A binder for this site on an ArsR family transcriptional regulator from Actinomycetes has two kinds of chemistry to satisfy. The mostly helical surface offers leucines and aromatic rings to bury, but glutamates, aspartates and arginines lie among them, and covering a charge without giving it a partner is costly.

Target sequence: MADALSAAAEPTRRRLLQLLATGPRTVNELAEHFTVTRSAISQHLAVLADAGLVTARKDGRQRFYRVVPAGIAQLRAEINRFWSTELELLVHDATGTATQQPEEPPQ

Starting minibinder, 85 residues: MKKYPSFEDLLDHFVERVTKRFKDKYGGDYEPLLNAMIKIMIKILMKKKEKRGGDSDDVDSIVEIIEETLEELKNNSSIDFLKFL

This is the structural model for those sequences.
């Protein structure tokens, strides 16, 4: 899922995910929110799709993109694991300073 | 011997290490996402410090703040780094 984090980190792709979180949209609807070409938006969507974060479905003559809930959940889990590790290290930083105090032994 | 005279000083070192470790692990130019996540995390930690008042700079108080945040993160908590993307 490092590919999912890489895909979601780019600013345009982050905005695309935010827009799609509110419901399915076509490329034309998405492109209205940006100054880049429709082709550039399609390329960003392909990256998100390859990472498992969005999917497209043809409905009549329109192609609608939507977020893949399982993919988003996996991305959230990856981010949470990163921060869990960082917080564990922060506990060690905090306790390291306390073991040196003579007036108030930490444990 | 590491010295962190305040919670804020500890968090400054936290941010430095998080930045280094994130870049080492993921590479690339992910700085805007990382910065957004750091802002969320620091806001949460500082809010918990404010709730504890005058004893928040002692080690036991600091560890409680961090461990509460860690517990919230591990328990499928209300912390959502993606709502600010």

All structures and outcomes were computed rather than measured, with each effect judged by comparing predicted interfaces.

In the starting design, binder helix 1 ran along the target from Phe82 to Ala94, with its Arg17 and Arg21 forming salt bridges to target Asp93 and Glu86. Helix 2 reached target Ala9, Arg14 and Trp83, helix 3 covered the area around target Leu87, and the tail loop lay over target Ile79.

## Trial 1: positions 26, 66 and 81

Mutating Tyr26 to Met, Ile66 to Leu and Phe81 to Val gave a poorer predicted binder than the start. Loop residue 26 lost its hydrogen bond to target Glu78, Leu66 in helix 3 let go of target Leu87, and the smaller Val81 in the tail traded target Trp83 for Leu75 and Arg76. Any of these losses could have been responsible.

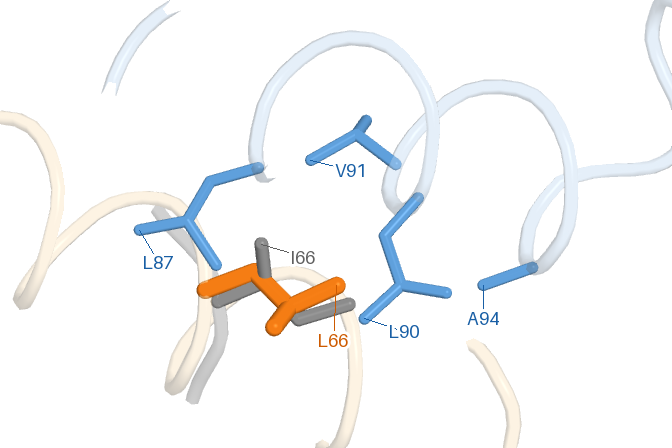
Ile66 to Leu, with the old side chain in gray, the new in orange, and target Leu87, Leu90, Val91 and Ala94 in blue. Throughout, dashed lines are the polar contacts of just the one model drawn; the description keeps to bonds found in a majority of the models.

## Trial 2: positions 18, 66 and 81

With Val18 to Ser, Ile66 to Thr and Phe81 to Ala, the design scored below the start, which remained the current lead. Ser18 in helix 1 hydrogen-bonded to target Glu86 but gave up Phe82 and Trp83. Thr66 kept the same neighbours, while Ala81 reached target Arg76 instead of Ile79 and Trp83. Reduced hydrophobic cover may have outweighed the new bond.

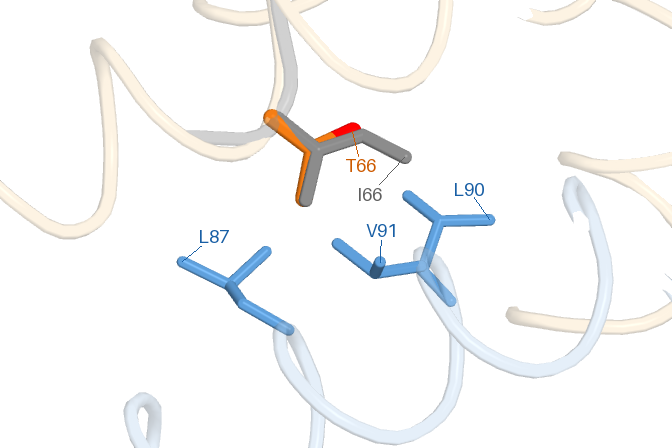
Ile66 to Thr beside target Leu87, Leu90 and Val91, with the old binder superimposed on the new pose.

## Trial 3: positions 26, 33 and 73

Tyr26 to Val, Leu33 to Phe and Leu73 to Val were together predicted to stabilize the complex. In helix 2, Phe33 kept target Ala9 and Arg14 and added Leu5 and Ile79. Val26 exchanged the hydrogen bond to target Glu78 for contact with Ser6, and Val73 in helix 3 moved from target Trp83 to Leu87. The larger ring plausibly filled a nonpolar gap, although its share was not isolated. This design became the current lead.

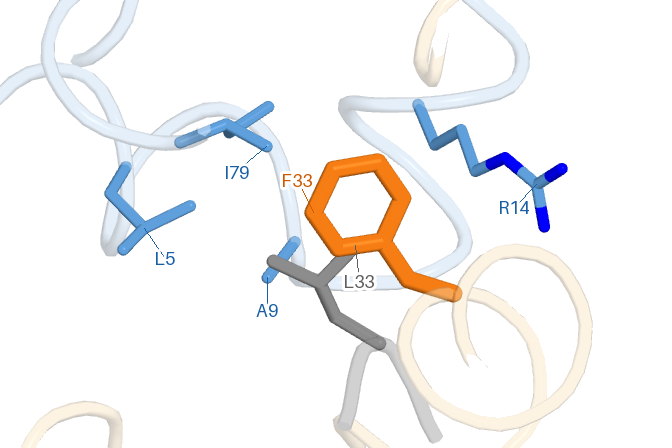
Leu33 to Phe among target Leu5, Ala9, Arg14 and Ile79.

## Trial 4: position 14

The single mutation Phe14 to Tyr left predicted affinity far lower. In helix 1, phenylalanine had rested against target Trp83, Glu86 and Leu90. With tyrosine the pose shifted, and both this residue and binder Val18 lost target Trp83. The added hydroxyl probably found neither room nor a hydrogen-bond partner in this largely nonpolar spot. Phe14 was kept.

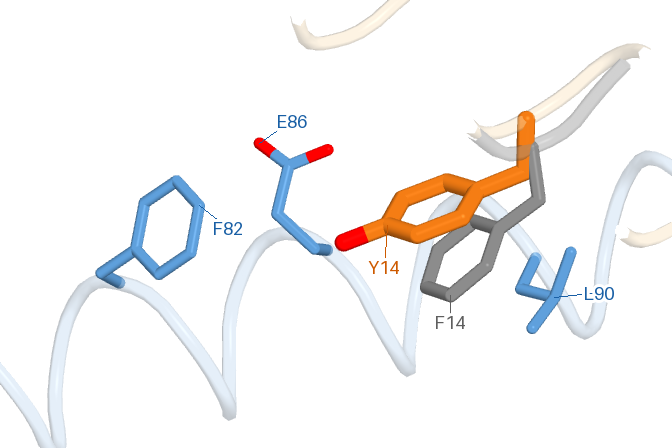
Phe14 to Tyr near target Phe82, Glu86 and Leu90, with the old binder overlaid on the new pose.

## Trial 5: positions 18, 38 and 81

Combining Val18 to Ala, Ile38 to Val and Phe81 to Tyr produced a much poorer predicted binder. Ala18 no longer reached target Phe82, although Val38 in helix 2 still met target Trp83. Tyr81 retained the ring's contacts and added a hydrogen bond to target Asn80. Trimming two side chains around target Trp83 may have loosened the fit, but a cost from the new hydroxyl could not be excluded.

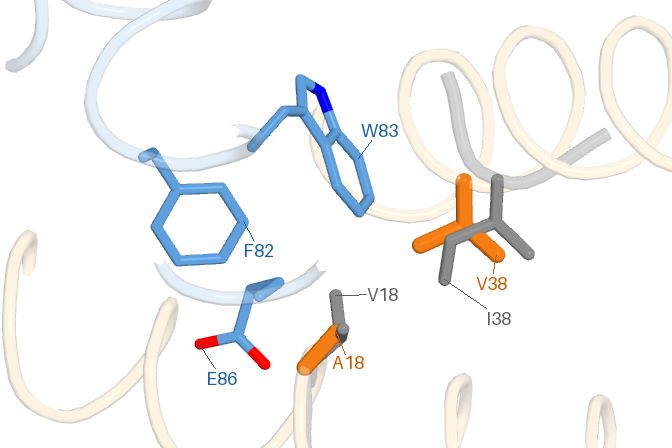
Val18 to Ala and Ile38 to Val around target Phe82, Trp83 and Glu86.

## Trial 6: position 59

Changing Val59 to Asn left predicted affinity about the same. The helix 3 valine had touched target Ala98, whereas asparagine only grazed Ala94 and Thr95. This peripheral contact seemed to contribute little, and the current lead kept its valine.

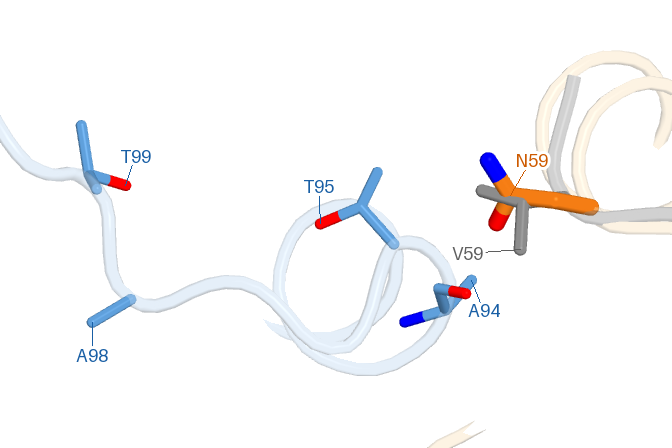
Val59 to Asn near target Ala94, Thr95, Ala98 and Thr99.

## Trial 7: positions 3, 21 and 66

Lys3 to Asn, Arg21 to Trp and Ile66 to Val were predicted to destabilize the complex greatly. Arg21 had paired with target Glu86 and leaned on Leu89; tryptophan lay against target Leu5 and Phe82 instead. Residue 3 had scarcely touched the target, and Val66 kept its partners. Losing the charge pair was a plausible cause, even though binder Arg17 picked up a salt bridge to the same glutamate.

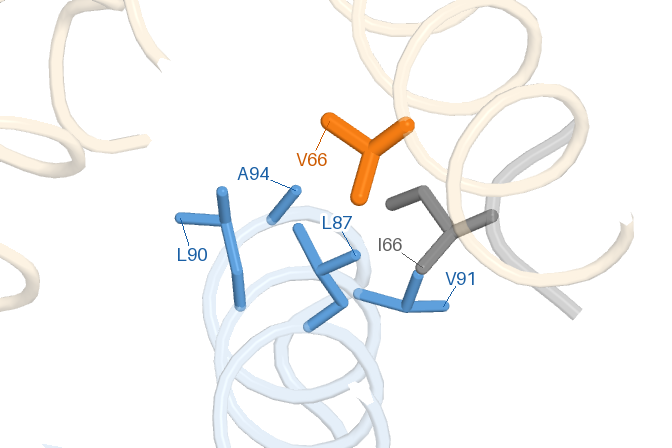
Ile66 to Val facing target Leu87, Leu90, Val91 and Ala94.

## Trial 8: positions 22, 29 and 41

A design carrying Phe22 to Val, Asp29 to Trp and Met41 to Tyr scored far below the current lead. Val22 in helix 1 lost target Leu5, and Tyr41 in helix 2 lost target Leu87. In the loop, Trp29 added target Glu10 to the existing contact with Pro11. Extra surface at the rim apparently could not make up for thinner hydrophobic packing further in.

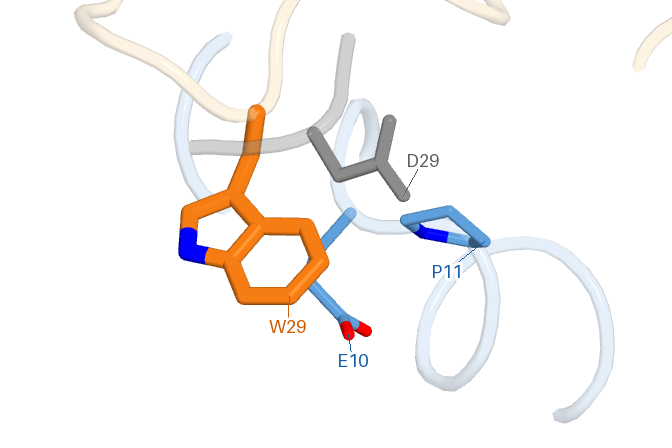
Asp29 to Trp beside target Glu10 and Pro11.

## Trial 9: position 32

Mutating Pro32 to Glu made a better predicted binder. Proline, early in helix 2, had only brushed target Arg14, while glutamate formed a salt bridge with it. Binder Leu85 also came into contact with that arginine. Charge pairing was the likely benefit, though replacing proline may also have eased the helix geometry. Glu32 was carried forward.

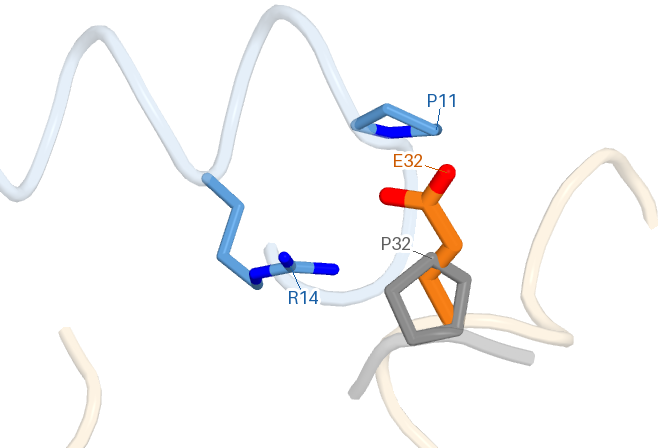
Pro32 to Glu next to target Pro11 and Arg14.

## Trial 10: positions 2, 4 and 18

After Lys2 to Asn, Tyr4 to Phe and Val18 to Ser, predicted affinity was lower. In the opening loop, residue 2 stayed clear of the target and Phe4 settled against target Asp93. Ser18 gained a hydrogen bond to target Glu86 at the expense of Phe82, and binder Arg17 lost its bond to the backbone of target Leu89. These mixed changes did not single out a cause.

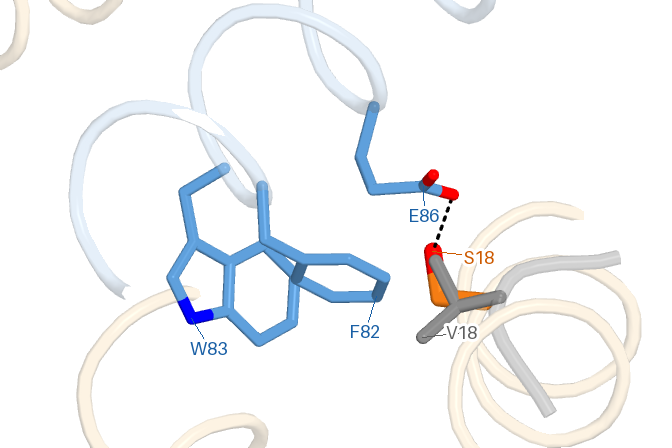
Val18 to Ser with target Phe82, Trp83 and Glu86.

## Trial 11: positions 1, 4 and 41

The set Met1 to Ser, Tyr4 to Phe and Met41 to Val scored about level with the current lead and was not adopted. Ser1 gave up only faint contacts, and Phe4 again met target Asp93. Val41 held target Trp83 but not Leu87, suggesting that methionine's reach was dispensable or that its loss was offset.

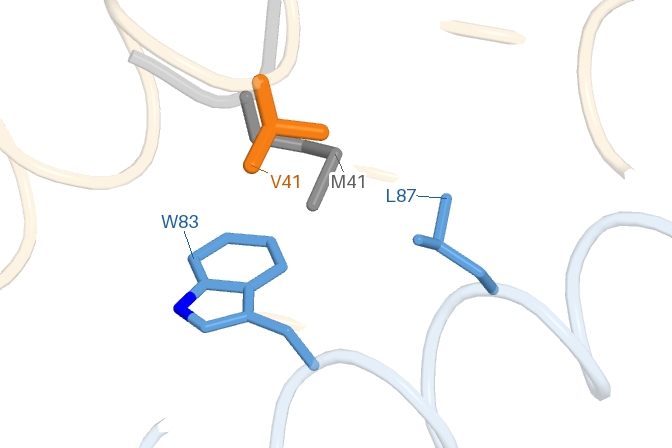
Met41 to Val near target Trp83 and Leu87.

## Trial 12: position 78

On its own, Ser78 to Ile was predicted to destabilize the complex severely. Neither side chain made lasting contact with the target, so direct contacts did not explain the result. Farther away, binder Arg17 lost its hydrogen bond to target Leu89 and binder Asp29 left target Pro11. A bulky, branched residue may have disturbed the tail loop, and serine stayed.

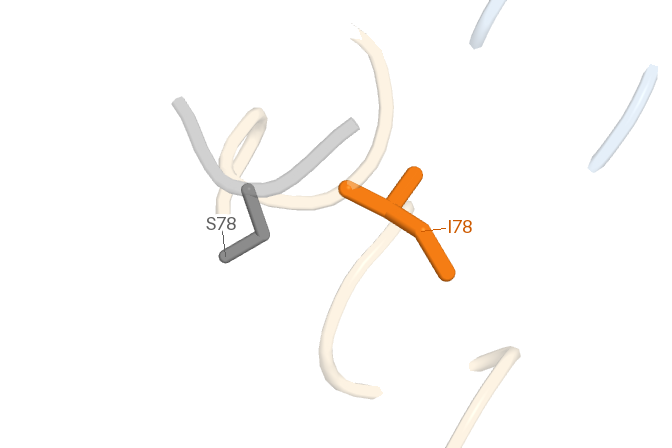
Ser78 to Ile, with the old binder overlaid on the new pose and no target residue near enough to draw.

## Trial 13: positions 18, 41 and 83

With Val18 to Ser, Met41 to Val and Lys83 to Gly, predicted affinity was higher, and all three entered the current lead. Ser18 traded target Phe82 for a hydrogen bond to Glu86, Val41 released target Leu87, and Gly83 in the tail came just within reach of target Gln18. Binder Phe14 gained target Leu87 and binder Leu34 gained target Trp83, while Glu32 swapped its salt bridge for contact with target Pro11.

Ser18 had appeared in poorer designs and Val41 in a neutral one. Glycine's flexibility may therefore have helped the tail settle, but it was never tested alone.

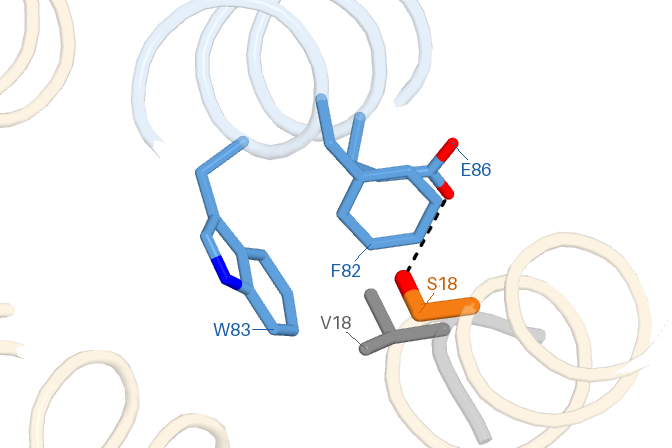
Val18 to Ser facing target Phe82, Trp83 and Glu86.

## Trial 14: positions 29, 31 and 66

Asp29 to Ser, Glu31 to Arg and Ile66 to Thr yielded a far poorer predicted binder. Ser29 removed a like-charge approach to target Glu10 but also lost Pro11, and residue 31 in helix 2 stayed off the interface. Thr66 still met target Leu87, Leu90 and Val91. Placing a hydroxyl in that oily patch may have been costly, here and in trial 2, even with the same neighbours.

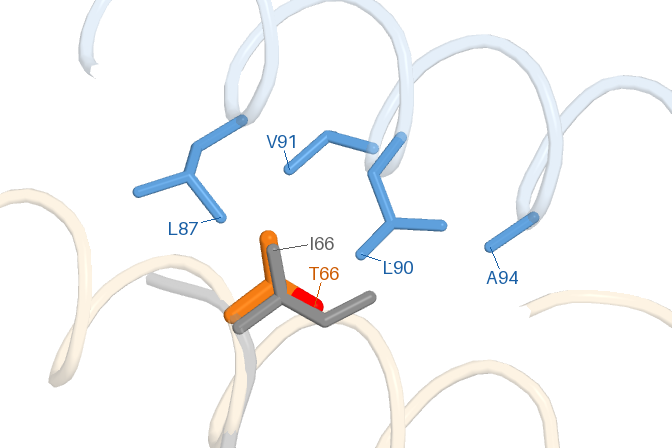
Ile66 to Thr among target Leu87, Leu90, Val91 and Ala94.

## Trial 15: positions 29, 36 and 37

Mutating Asp29 to Ser, Ala36 to Lys and Met37 to Asn gave a design that scored below the current lead. Ser29 again lost touch with the target. In helix 2, Lys36 brought a positive charge near target Arg14, which alanine had only skimmed, and Asn37 added a hydrogen bond to its contact with target Trp83. Repulsion, or the price of burying an amide, could have outweighed that bond.

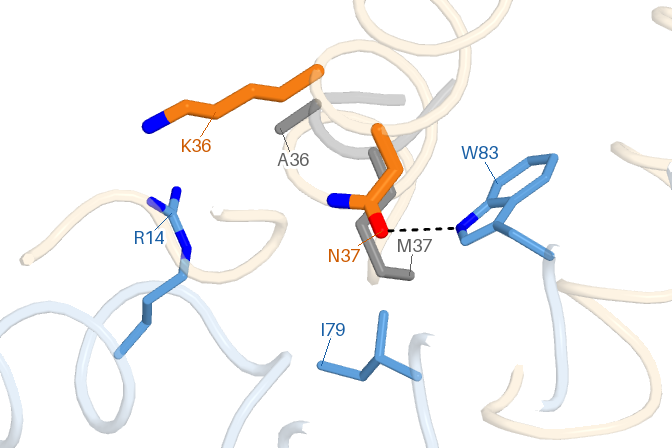
Met37 to Asn and Ala36 to Lys near target Arg14, Ile79 and Trp83.

## Trial 16: position 33

Changing Phe33 to Tyr lowered predicted affinity sharply. The ring stayed against target Ala9 and Arg14 but lost Ile79, and binder Asp29 and Glu32 both left target Pro11. As at position 14, a hydroxyl seemed ill suited to a ring facing nonpolar side chains. The current lead retained phenylalanine.

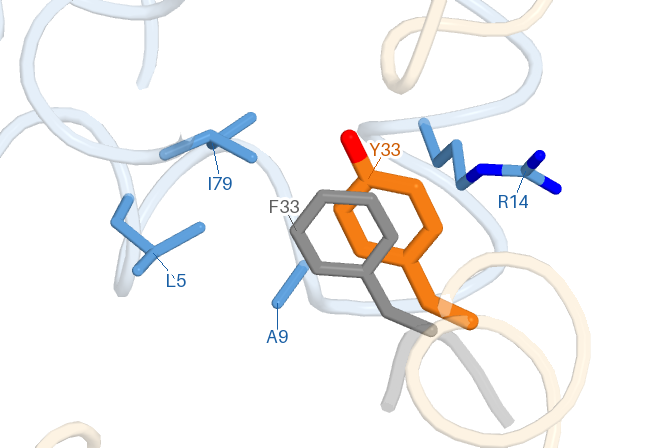
Phe33 to Tyr with target Leu5, Ala9, Arg14 and Ile79.

## Trial 17: position 45

Leu45 to Ile made a comparable predicted binder and was not carried forward. Leucine in helix 2 had rested on target Leu87, while isoleucine lightly touched both Leu87 and Leu90. Other binder residues still covered that patch, which may explain the tolerance.

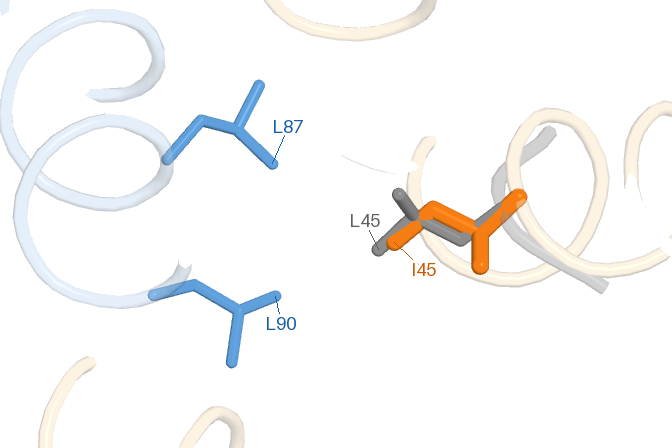
Leu45 to Ile beside target Leu87 and Leu90.

## Trial 18: position 32

The mutation Glu32 to Thr was predicted to destabilize the complex. Glutamate had lain against target Pro11, whereas threonine made only glancing contact with Pro11 and Arg14. Binder Leu82 also lost a backbone hydrogen bond to target Gln18. The salt bridge was already absent from the current lead, so the cost may have come from lost packing or weaker long-range attraction to target Arg14.

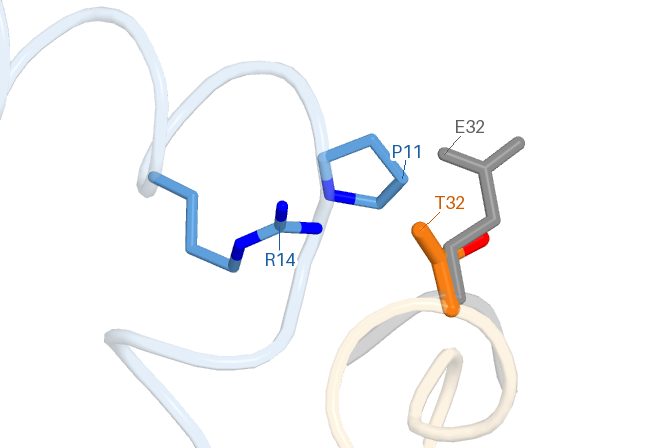
Glu32 to Thr near target Pro11 and Arg14.

## The resulting design

The best design came from trial 13 and scored far above the start, with a confidently predicted interface. It carried Val18 to Ser, Tyr26 to Val, Pro32 to Glu, Leu33 to Phe, Met41 to Val, Leu73 to Val and Lys83 to Gly.

Final sequence: MKKYPSFEDLLDHFVERSTKRFKDKVGGDYEEFLNAMIKIVIKILMKKKEKRGGDSDDVDSIVEIIEETLEEVKNNSSIDFLGFL

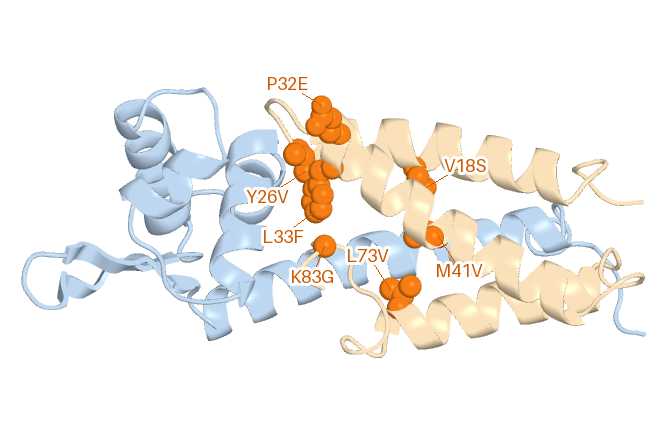
The whole final complex, with the target in pale blue, the binder in pale orange and side chains that differ from the start as orange spheres.

## What the predictions favored

The predictions favored nonpolar cover over target Ile79, Trp83, Leu87 and Leu90. The clearest evidence concerned binder Phe14 and Phe33, where phenylalanine far outperformed tyrosine. Binder Phe22, Met37, Ile38, Ile66 and Phe81 extended the hydrophobic face; replacing them accompanied poorer outcomes, though always alongside other mutations.

Around that face, the favored binder residues complemented the target's polar groups: Arg17 for target Asp93, Arg21 for target Glu86, and Glu32 near target Arg14, the only one of these tested alone. Ser18 and Gly83 were favored as part of one combination, and binder positions 45 and 59 tolerated the substitutions tried.

The predictions argued against hydroxyls on the rings at binder positions 14 and 33 and against isoleucine at loop position 78, despite its lack of steady target contact. More tentatively, they disfavored a polar residue at 66, the loss of arginine at 21, and a positive charge beside target Arg14.